The target was the site-specific recombinase XerD from Gammaproteobacteria.

Target sequence: MIEVEAVKTKAEIATVEHLLRKHKGDVYGDIWRIGVNLALRISDLLAIEYGALDTERRELRLVEGKTGKARTLRLNDTVLKLVERRRQEHPTDRYLFQTHANRSKAMQKPIGRVTVAKAFKEIGDILRVRLGTHSMRKSRGWAMYSDGVPVEMVSKVLNHSSPAVTMTYLGITKAEVMQTYEDYEL

Starting minibinder sequence: GLSERDRRSAEGILALLREAKAIQRAVFRILRRLGATDDFVIEMGQLTHDFIDDLFEAGPEDRERLFERFKRLVARLIREAERDARRRAAQ

Backbone model:
């Protein structure tokens, strides 16, 4: 009950995106889809500004809030398409995921992480999955693993210290492997 | 494969996860007793999962520092929830 879950396949990732767009709004579907592709912490994801995105070079430049380290991320076609669509729809926004809540404000700001977590939880309740903002990194890892990507590569994408800690993070245990030998007869 | 160093590192993470899960359960009971809003419950979950991400990205030498920081953030959350409860009771 303590930990959020991953969805484990590309099809399930698409289902979450669809339900978010349908029930909460396109921005939440965009947060989910871009977030799964970038595997950023929610705080870094929501802090993305259009000035940090270079769509011609297919790059995102950010300073991680936790570490203070500068990073440059490569953007795939899925992310670029969504960024371009959002820019066209919100040409004066500073933040990629900016709130337009009906309240007096002199400043532009991103959507709050508690607001996003509530939206994800609502969709998770429909799907009977413990879904939260931290599910995006887990779902990226699980989808890669499910497609046969070596755990060493998954570990690098998630910026984990070793493949062993990545297996723990995904919930792959010795008991689960032993159960496979017992249940899976060839 | 898994090296011996990698296995010991994962076991250390699991011990701290058990500690964090116990803290989270206790905090949820406190928040429920206070009648705290859902925002506080969600923020507690956010702090726990931030800590979990920290553990999986950090080396062993940073784990104690990260756990102490997690506990400080949790204590702050509890104080904020208590202030909010007192404010609501006075209205």
């Amino acid at each position: 009950m303590i930990e959020v879950e991953a969805v484990k396949t590309k099809a399930e990732i698409a289902t979450v995106e669809h339900l978010l767009r349908k029930h909460k709004g396109d921005v939440y579907g965009d947060i989910w889809r871009i977030g799964v592709n970038l595997a950023l912490r929610i705080s870094d994801l929501l802090a993305i500004e259009y000035g940090a995105l270079d769509t011609e070079r297919r790059e995102l430049r950010l300073v991680e809030g936790k570490t203070g380290k500068a990073r440059t991320l490569r953007l795939n076609d899925t992310v670029l398409k969504l960024v371009e669509r959002r820019r066209q729809e919100h040409p004066t926004d500073r933040y990629l995921f900016q709130t337009h809540a009906n309240r007096s404000k002199a400043m532009q700001k991103p959507i709050g992480r508690v607001t996003v977590a509530k939206a994800f939880k609502e969709i998770g309740d429909i799907l009977r999955v413990r879904l939260g903002t931290h599910s995006m990194r887990k779902s990226r890892g699980w989808a890669m693993y499910s497609d046969g990507v070596p755990v060493e590569m998954v570990s690098k994408v998630l910026n984990h210290s070793s493949p062993a800690v990545t297996m723990t993070y995904l919930g792959i245990t010795k008991a689960e492997v032993m159960q496979t030998y017992e249940d899976y007869e060839l | 494969g898994l090296s011996e160093r990698d296995r010991r590192s994962a076991e250390g993470i699991l011990a701290l996860l058990r500690e964090a899960k116990a803290i989270q359960r206790a905090v949820f009971r406190i928040l429920r007793r206070l009648g705290a809003t859902d925002d506080f419950v969600i923020e507690m979950g956010q702090l726990t999962h931030d800590f979990i991400d920290d553990l999986f990205e950090a080396g062993p030498e940073d784990r104690e520092r990260l756990f102490e920081r997690f506990k400080r953030l949790v204590a702050r959350l509890i104080r904020e929830a208590e202030r909010d409860a007192r404010r609501r009771a006075a209205q």

Nothing was measured in a laboratory: all structures and outcomes were computed predictions.

The first design changed D to Q at position 50, in the binder's second helix, and ranked far worse than the start. D50 had formed a salt bridge with target R113 and hydrogen bonds to target H134, while the variant could not be placed reliably on the target. Glutamine is neutral and longer than aspartate, so both charge and fit may have suffered. The start remained the running best.

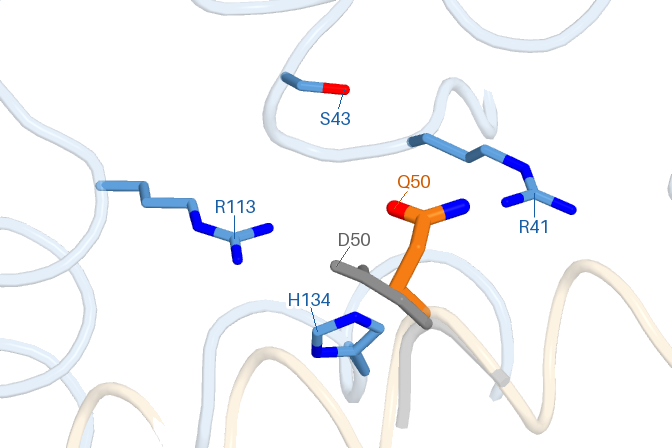
D to Q at position 50, laid onto the earlier pose, with the old side chain gray, the new one orange and target R41, S43, R113 and H134 blue. These views use one predicted model apiece and draw its polar contacts as dashes; the discussion ignores those that don't recur across predictions.

With I to Y at position 52, also in the second helix, predicted binding was essentially unchanged. Either side chain only grazed target E3, so the larger ring found nothing new to hold. Elsewhere, binder D53 gained a backbone hydrogen bond to target R41, while the first helix lost packing on target I2 and S162. The mutation was not kept.

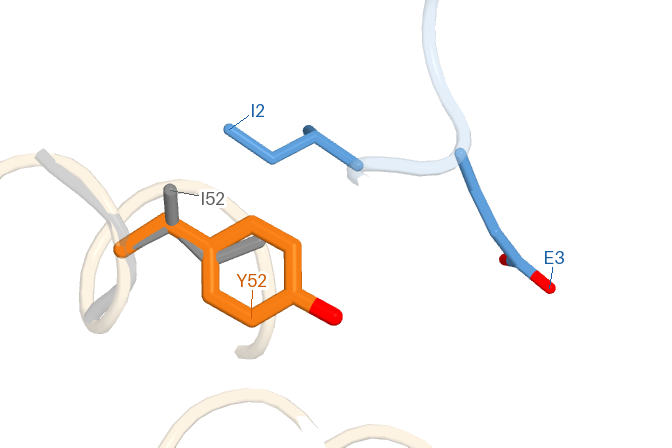
I to Y at position 52, beside target I2 and E3.

Combining D to A at position 6 with D to Y at position 53 was predicted to impair binding severely. D6, in the first helix, had rested against target S162, and D53, in the second, had formed a salt bridge with target R137. No dependable complex emerged. Replacing a paired charge with a bulky ring was a plausible cause, but neither mutation was tested alone.

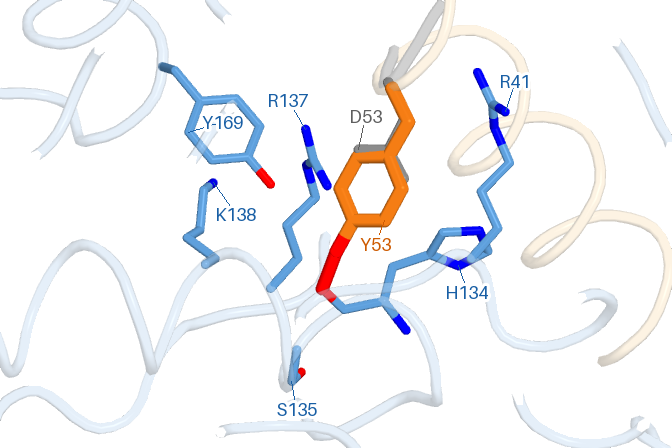
D to Y at position 53, among target R41, H134, R137 and Y169.

The mutation Q to E at position 46 came out ahead in the prediction. On the second helix, Q46 had packed against target R113 and hydrogen-bonded to target T133. Glutamate preserved these contacts and added packing on target A117 and T133. It has nearly the shape of glutamine, and its negative charge probably suited the neighboring arginine. This design became the running best.

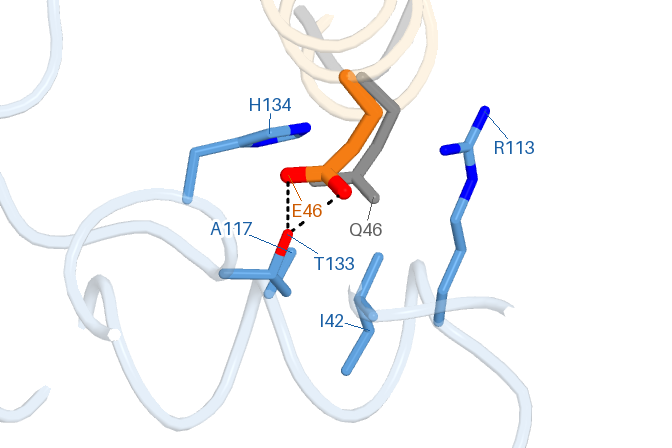
Q to E at position 46, with target R113, A117 and T133.

Changing H to M at position 49 made little difference to the ranking. The histidine, on the second helix, had lain against target V4 and H134 and hydrogen-bonded to the backbone of target I2 and V4. Methionine retained only the packing, which suggested that filling this space mattered more than the hydrogen bonds. H49 stayed.

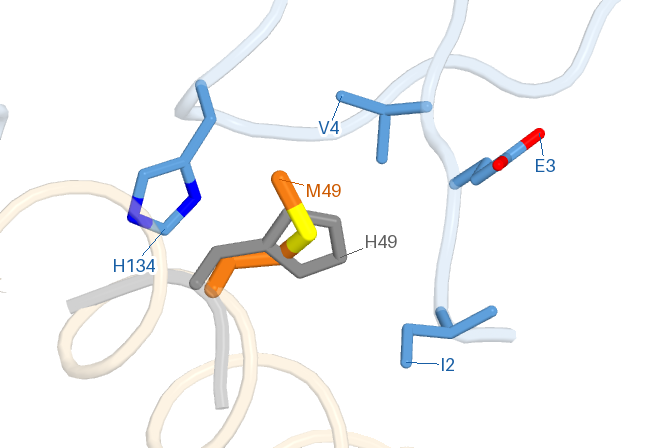
H to M at position 49, near target I2, E3, V4 and H134.

A design carrying I to W at position 42 and E to D at position 43, both in the second helix, was computed to be unfavorable. Tryptophan extended the isoleucine's contact with target V114 and K118 to A117 and K121. The shorter aspartate, however, lost the glutamate's salt bridge to target R113, and binder D39, E46 and H49 also gave up contacts. The large ring may have disturbed the seating of the helix, although the two effects could not be separated. Both mutations were dropped.

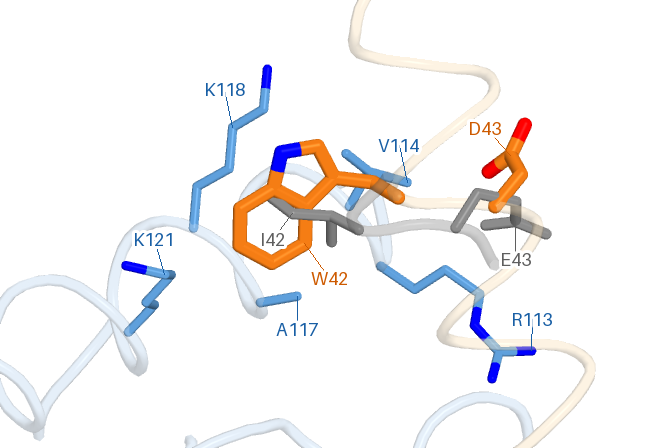
I to W at position 42 and E to D at position 43, with target R113, V114, A117, K118 and K121.

In the first helix, L to K at position 17 was expected to enhance affinity. Leucine had made no consistent contact, whereas lysine formed a salt bridge with target E3. A long, positive side chain apparently put an idle position to use, even though binder E43 lost its bridge to target R113. K17 joined E46 in the running best.

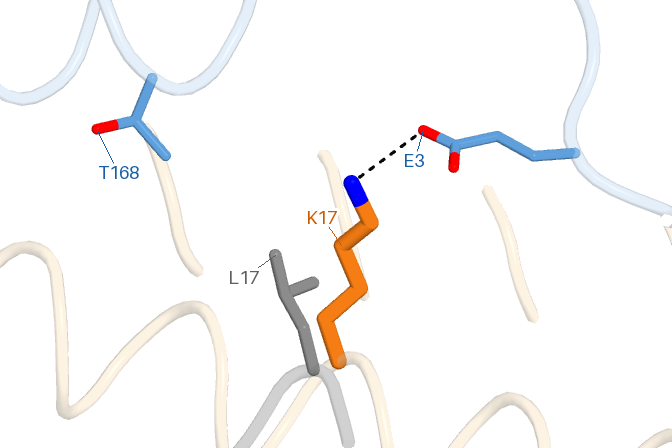
L to K at position 17, with target E3 and T168.

The design with D to T at position 50 ranked worse and was set aside. Threonine maintained the hydrogen bonds to target H134 but, being neutral, could not form the salt bridge with target R113. New bridges from binder E43 to target R113 and from binder E57 to target K66 evidently did not compensate.

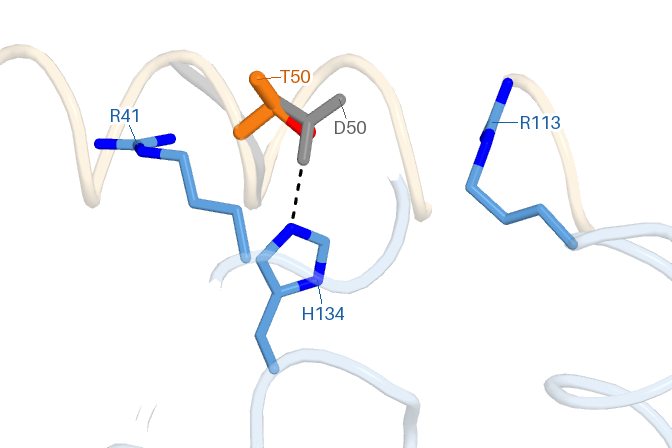
D to T at position 50, near target R41, R113 and H134.

Next, E to M at position 43 was predicted to improve binding. In the running best, this glutamate only brushed target V114, while methionine packed against both V114 and the adjacent R113. A flexible, nonpolar side chain can cover a valine and the hydrocarbon stem of an arginine, which probably served better than an unpaired charge. M43 was carried forward.

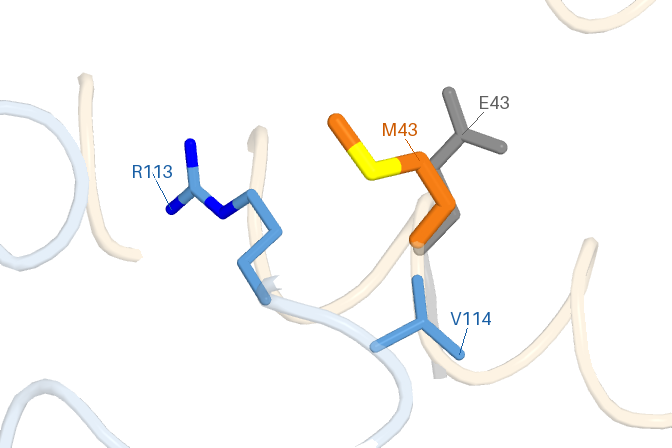
E to M at position 43, beside target R113 and V114.

The reversal K to L at position 17 came out behind in the prediction. It removed the salt bridge with target E3, and leucine again found no lasting partner. Other contacts shifted too, but the agreement between the forward and reverse mutations supported a real contribution from the charge pair in the model. Lysine was retained.

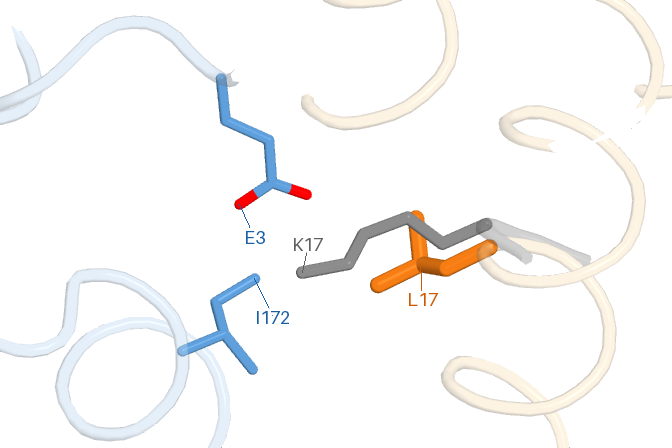
K to L at position 17, with target E3 and I172.

Mutating F to Y at position 56 was computed to be roughly neutral. Either ring, projecting from the second helix, nestled against target H160, V165, T168 and Y169. The variant gained a hydrogen bond between its backbone and that of target S161, while binder D53 lost contact with target Y169. The extra hydroxyl seemed tolerated without net benefit, and F56 remained.

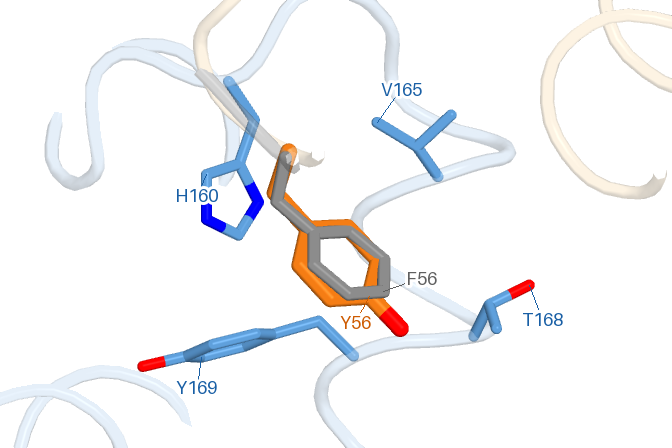
F to Y at position 56, among target H160, V165, T168 and Y169.

Together, E to R at position 46 and D to F at position 50 were expected to reduce affinity sharply. Both acids had formed salt bridges with target R113 in the running best, and they had hydrogen-bonded to target T133 and H134, respectively. The variant had no trustworthy binding orientation. Charge repulsion and a bulky ring in a polar site were both reasonable explanations, and neither mutation was kept.

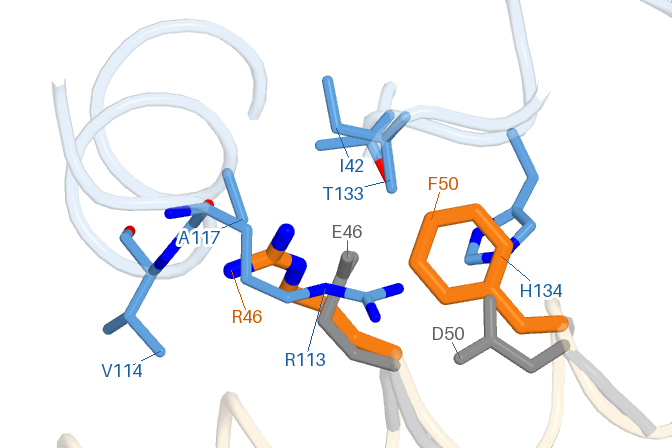
E to R at position 46 and D to F at position 50, laid onto the earlier pose near target R113, T133 and H134.

Near the binder's N terminus, L to Y at position 2 with D to N at position 6 left the ranking about where it was. L2, in a loop, had leaned on target A164, and D6 had only skimmed target S162 and A164. Neither replacement held a steady contact, suggesting that this end contributed little. The running best was unchanged.

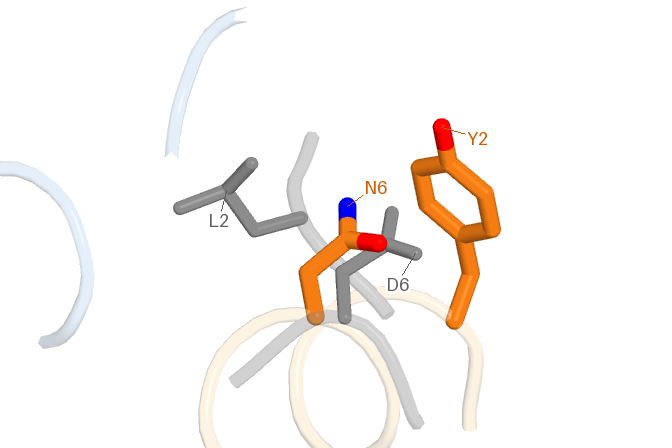
L to Y at position 2 and D to N at position 6, with the old binder laid onto the new pose.

Pairing I to L at position 13 with E to R at position 46 put the design far behind in the prediction. I13, in the first helix, had touched target V165, while E46 had engaged target R113, A117 and T133. The new complex was too uncertain for its contacts to be read. Suspicion fell on the arginine, which would put a positive charge beside target R113, but it was never tested alone. The pair was discarded.

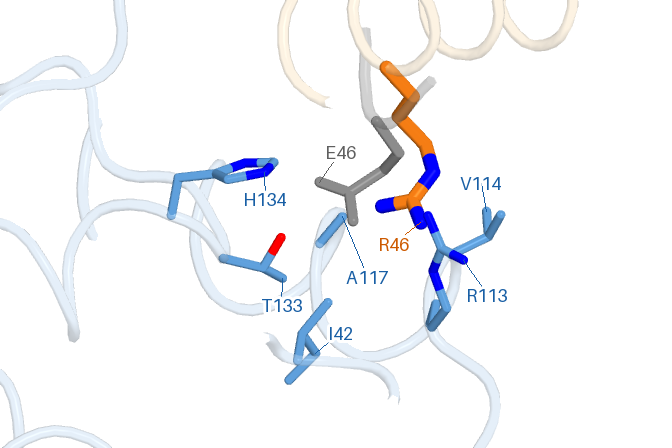
E to R at position 46, with target R113, A117, T133 and H134.

Two mutations in the first helix, A to I at position 10 and K to F at position 21, were computed to be favorable. Alanine had scarcely reached target T168, whereas isoleucine packed against target A164 and T168. Phenylalanine gave up the lysine's contact with target M1 and salbridge with target E3, and lay against E3 instead. Added nonpolar contact at either site could have explained the gain. Both mutations entered the running best.

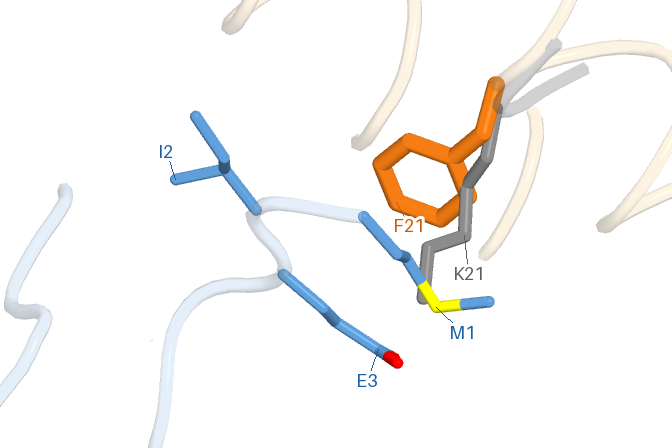
K to F at position 21, beside target M1, I2 and E3.

On the second helix, E to M at position 57 had no clear effect on predicted affinity. The glutamate's salt bridges with target R41, K66 and R137 gave way to methionine packing on R41 and R137. That packing, along with new contacts from binder I13 and D54, may have offset the lost charge. E57 was left in place.

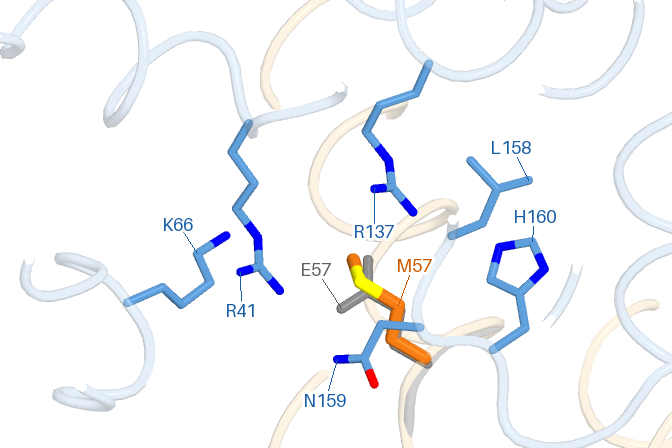
E to M at position 57, near target R41, K66 and R137.

The mutation D to N at position 50 was predicted to impair binding and was not adopted. Asparagine closely matches aspartate in shape and preserved the hydrogen bonds to target H134, but the salt bridge with target R113 disappeared. As with threonine, this pointed to the negative charge itself as important.

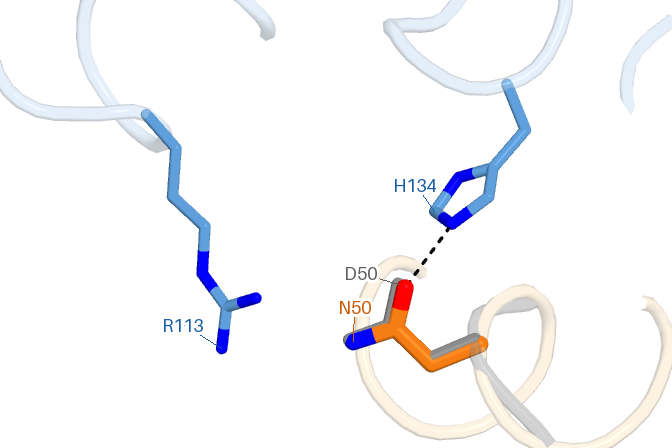
D to N at position 50, with target R113 and H134.

On its own, I to L at position 13 ranked about level with the running best and was not kept. Isoleucine had made only glancing contact with target V165, and leucine had no stable partner. Although the background differed, this tolerance implied that R46 had caused the large drop when the two mutations were combined.

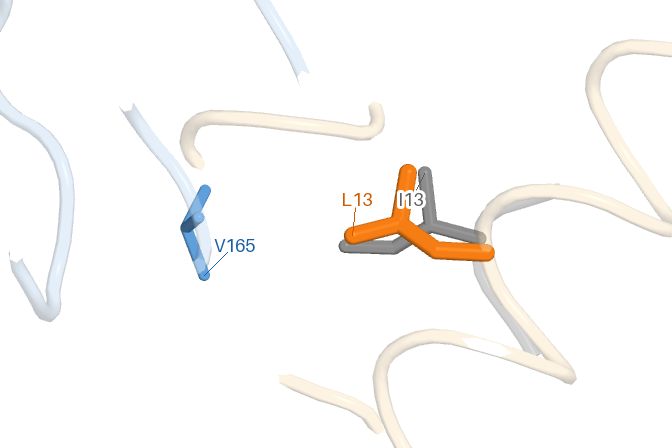
I to L at position 13, near target V165.

The best design overall carried A to I at position 10, L to K at position 17, K to F at position 21, E to M at position 43 and Q to E at position 46. It ranked far better than the start, and its interface was predicted with confidence.

Final sequence: GLSERDRRSIEGILALKREAFAIQRAVFRILRRLGATDDFVIMMGELTHDFIDDLFEAGPEDRERLFERFKRLVARLIREAERDARRRAAQ

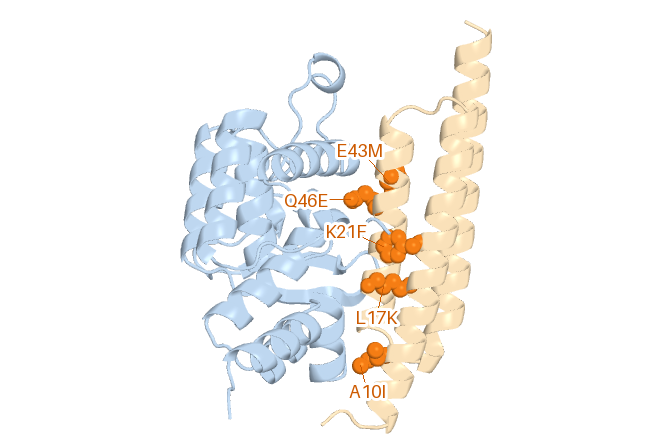
The whole final complex, with the target pale blue, the binder pale orange and side chains that differ from the start as orange spheres.

The predictions favored a binder whose second helix presented acids to the target's basic surface. Central were aspartate at position 50, which engaged target R113 and H134, and glutamate at position 46, which engaged target R113 and T133. Binder D53, D54 and E57 paired with the target's R41, K66 and R137 cluster, although the charge at position 57 was replaceable. Packing flanked these charges, with methionine at position 43 and isoleucine at position 42 over target V114, and phenylalanine or tyrosine at position 56 against target V165, T168 and Y169.

On the first helix, the predictions favored lysine at position 17 opposite target E3 and, as a pair, isoleucine at position 10 and phenylalanine at position 21. They were indifferent to the substitutions tried at positions 13, 49 and 52. Above all, they argued against removing the charge at position 50. On the less direct evidence of paired mutations, they also disfavored arginine at position 46, tyrosine at position 53, and tryptophan at position 42 combined with aspartate at position 43.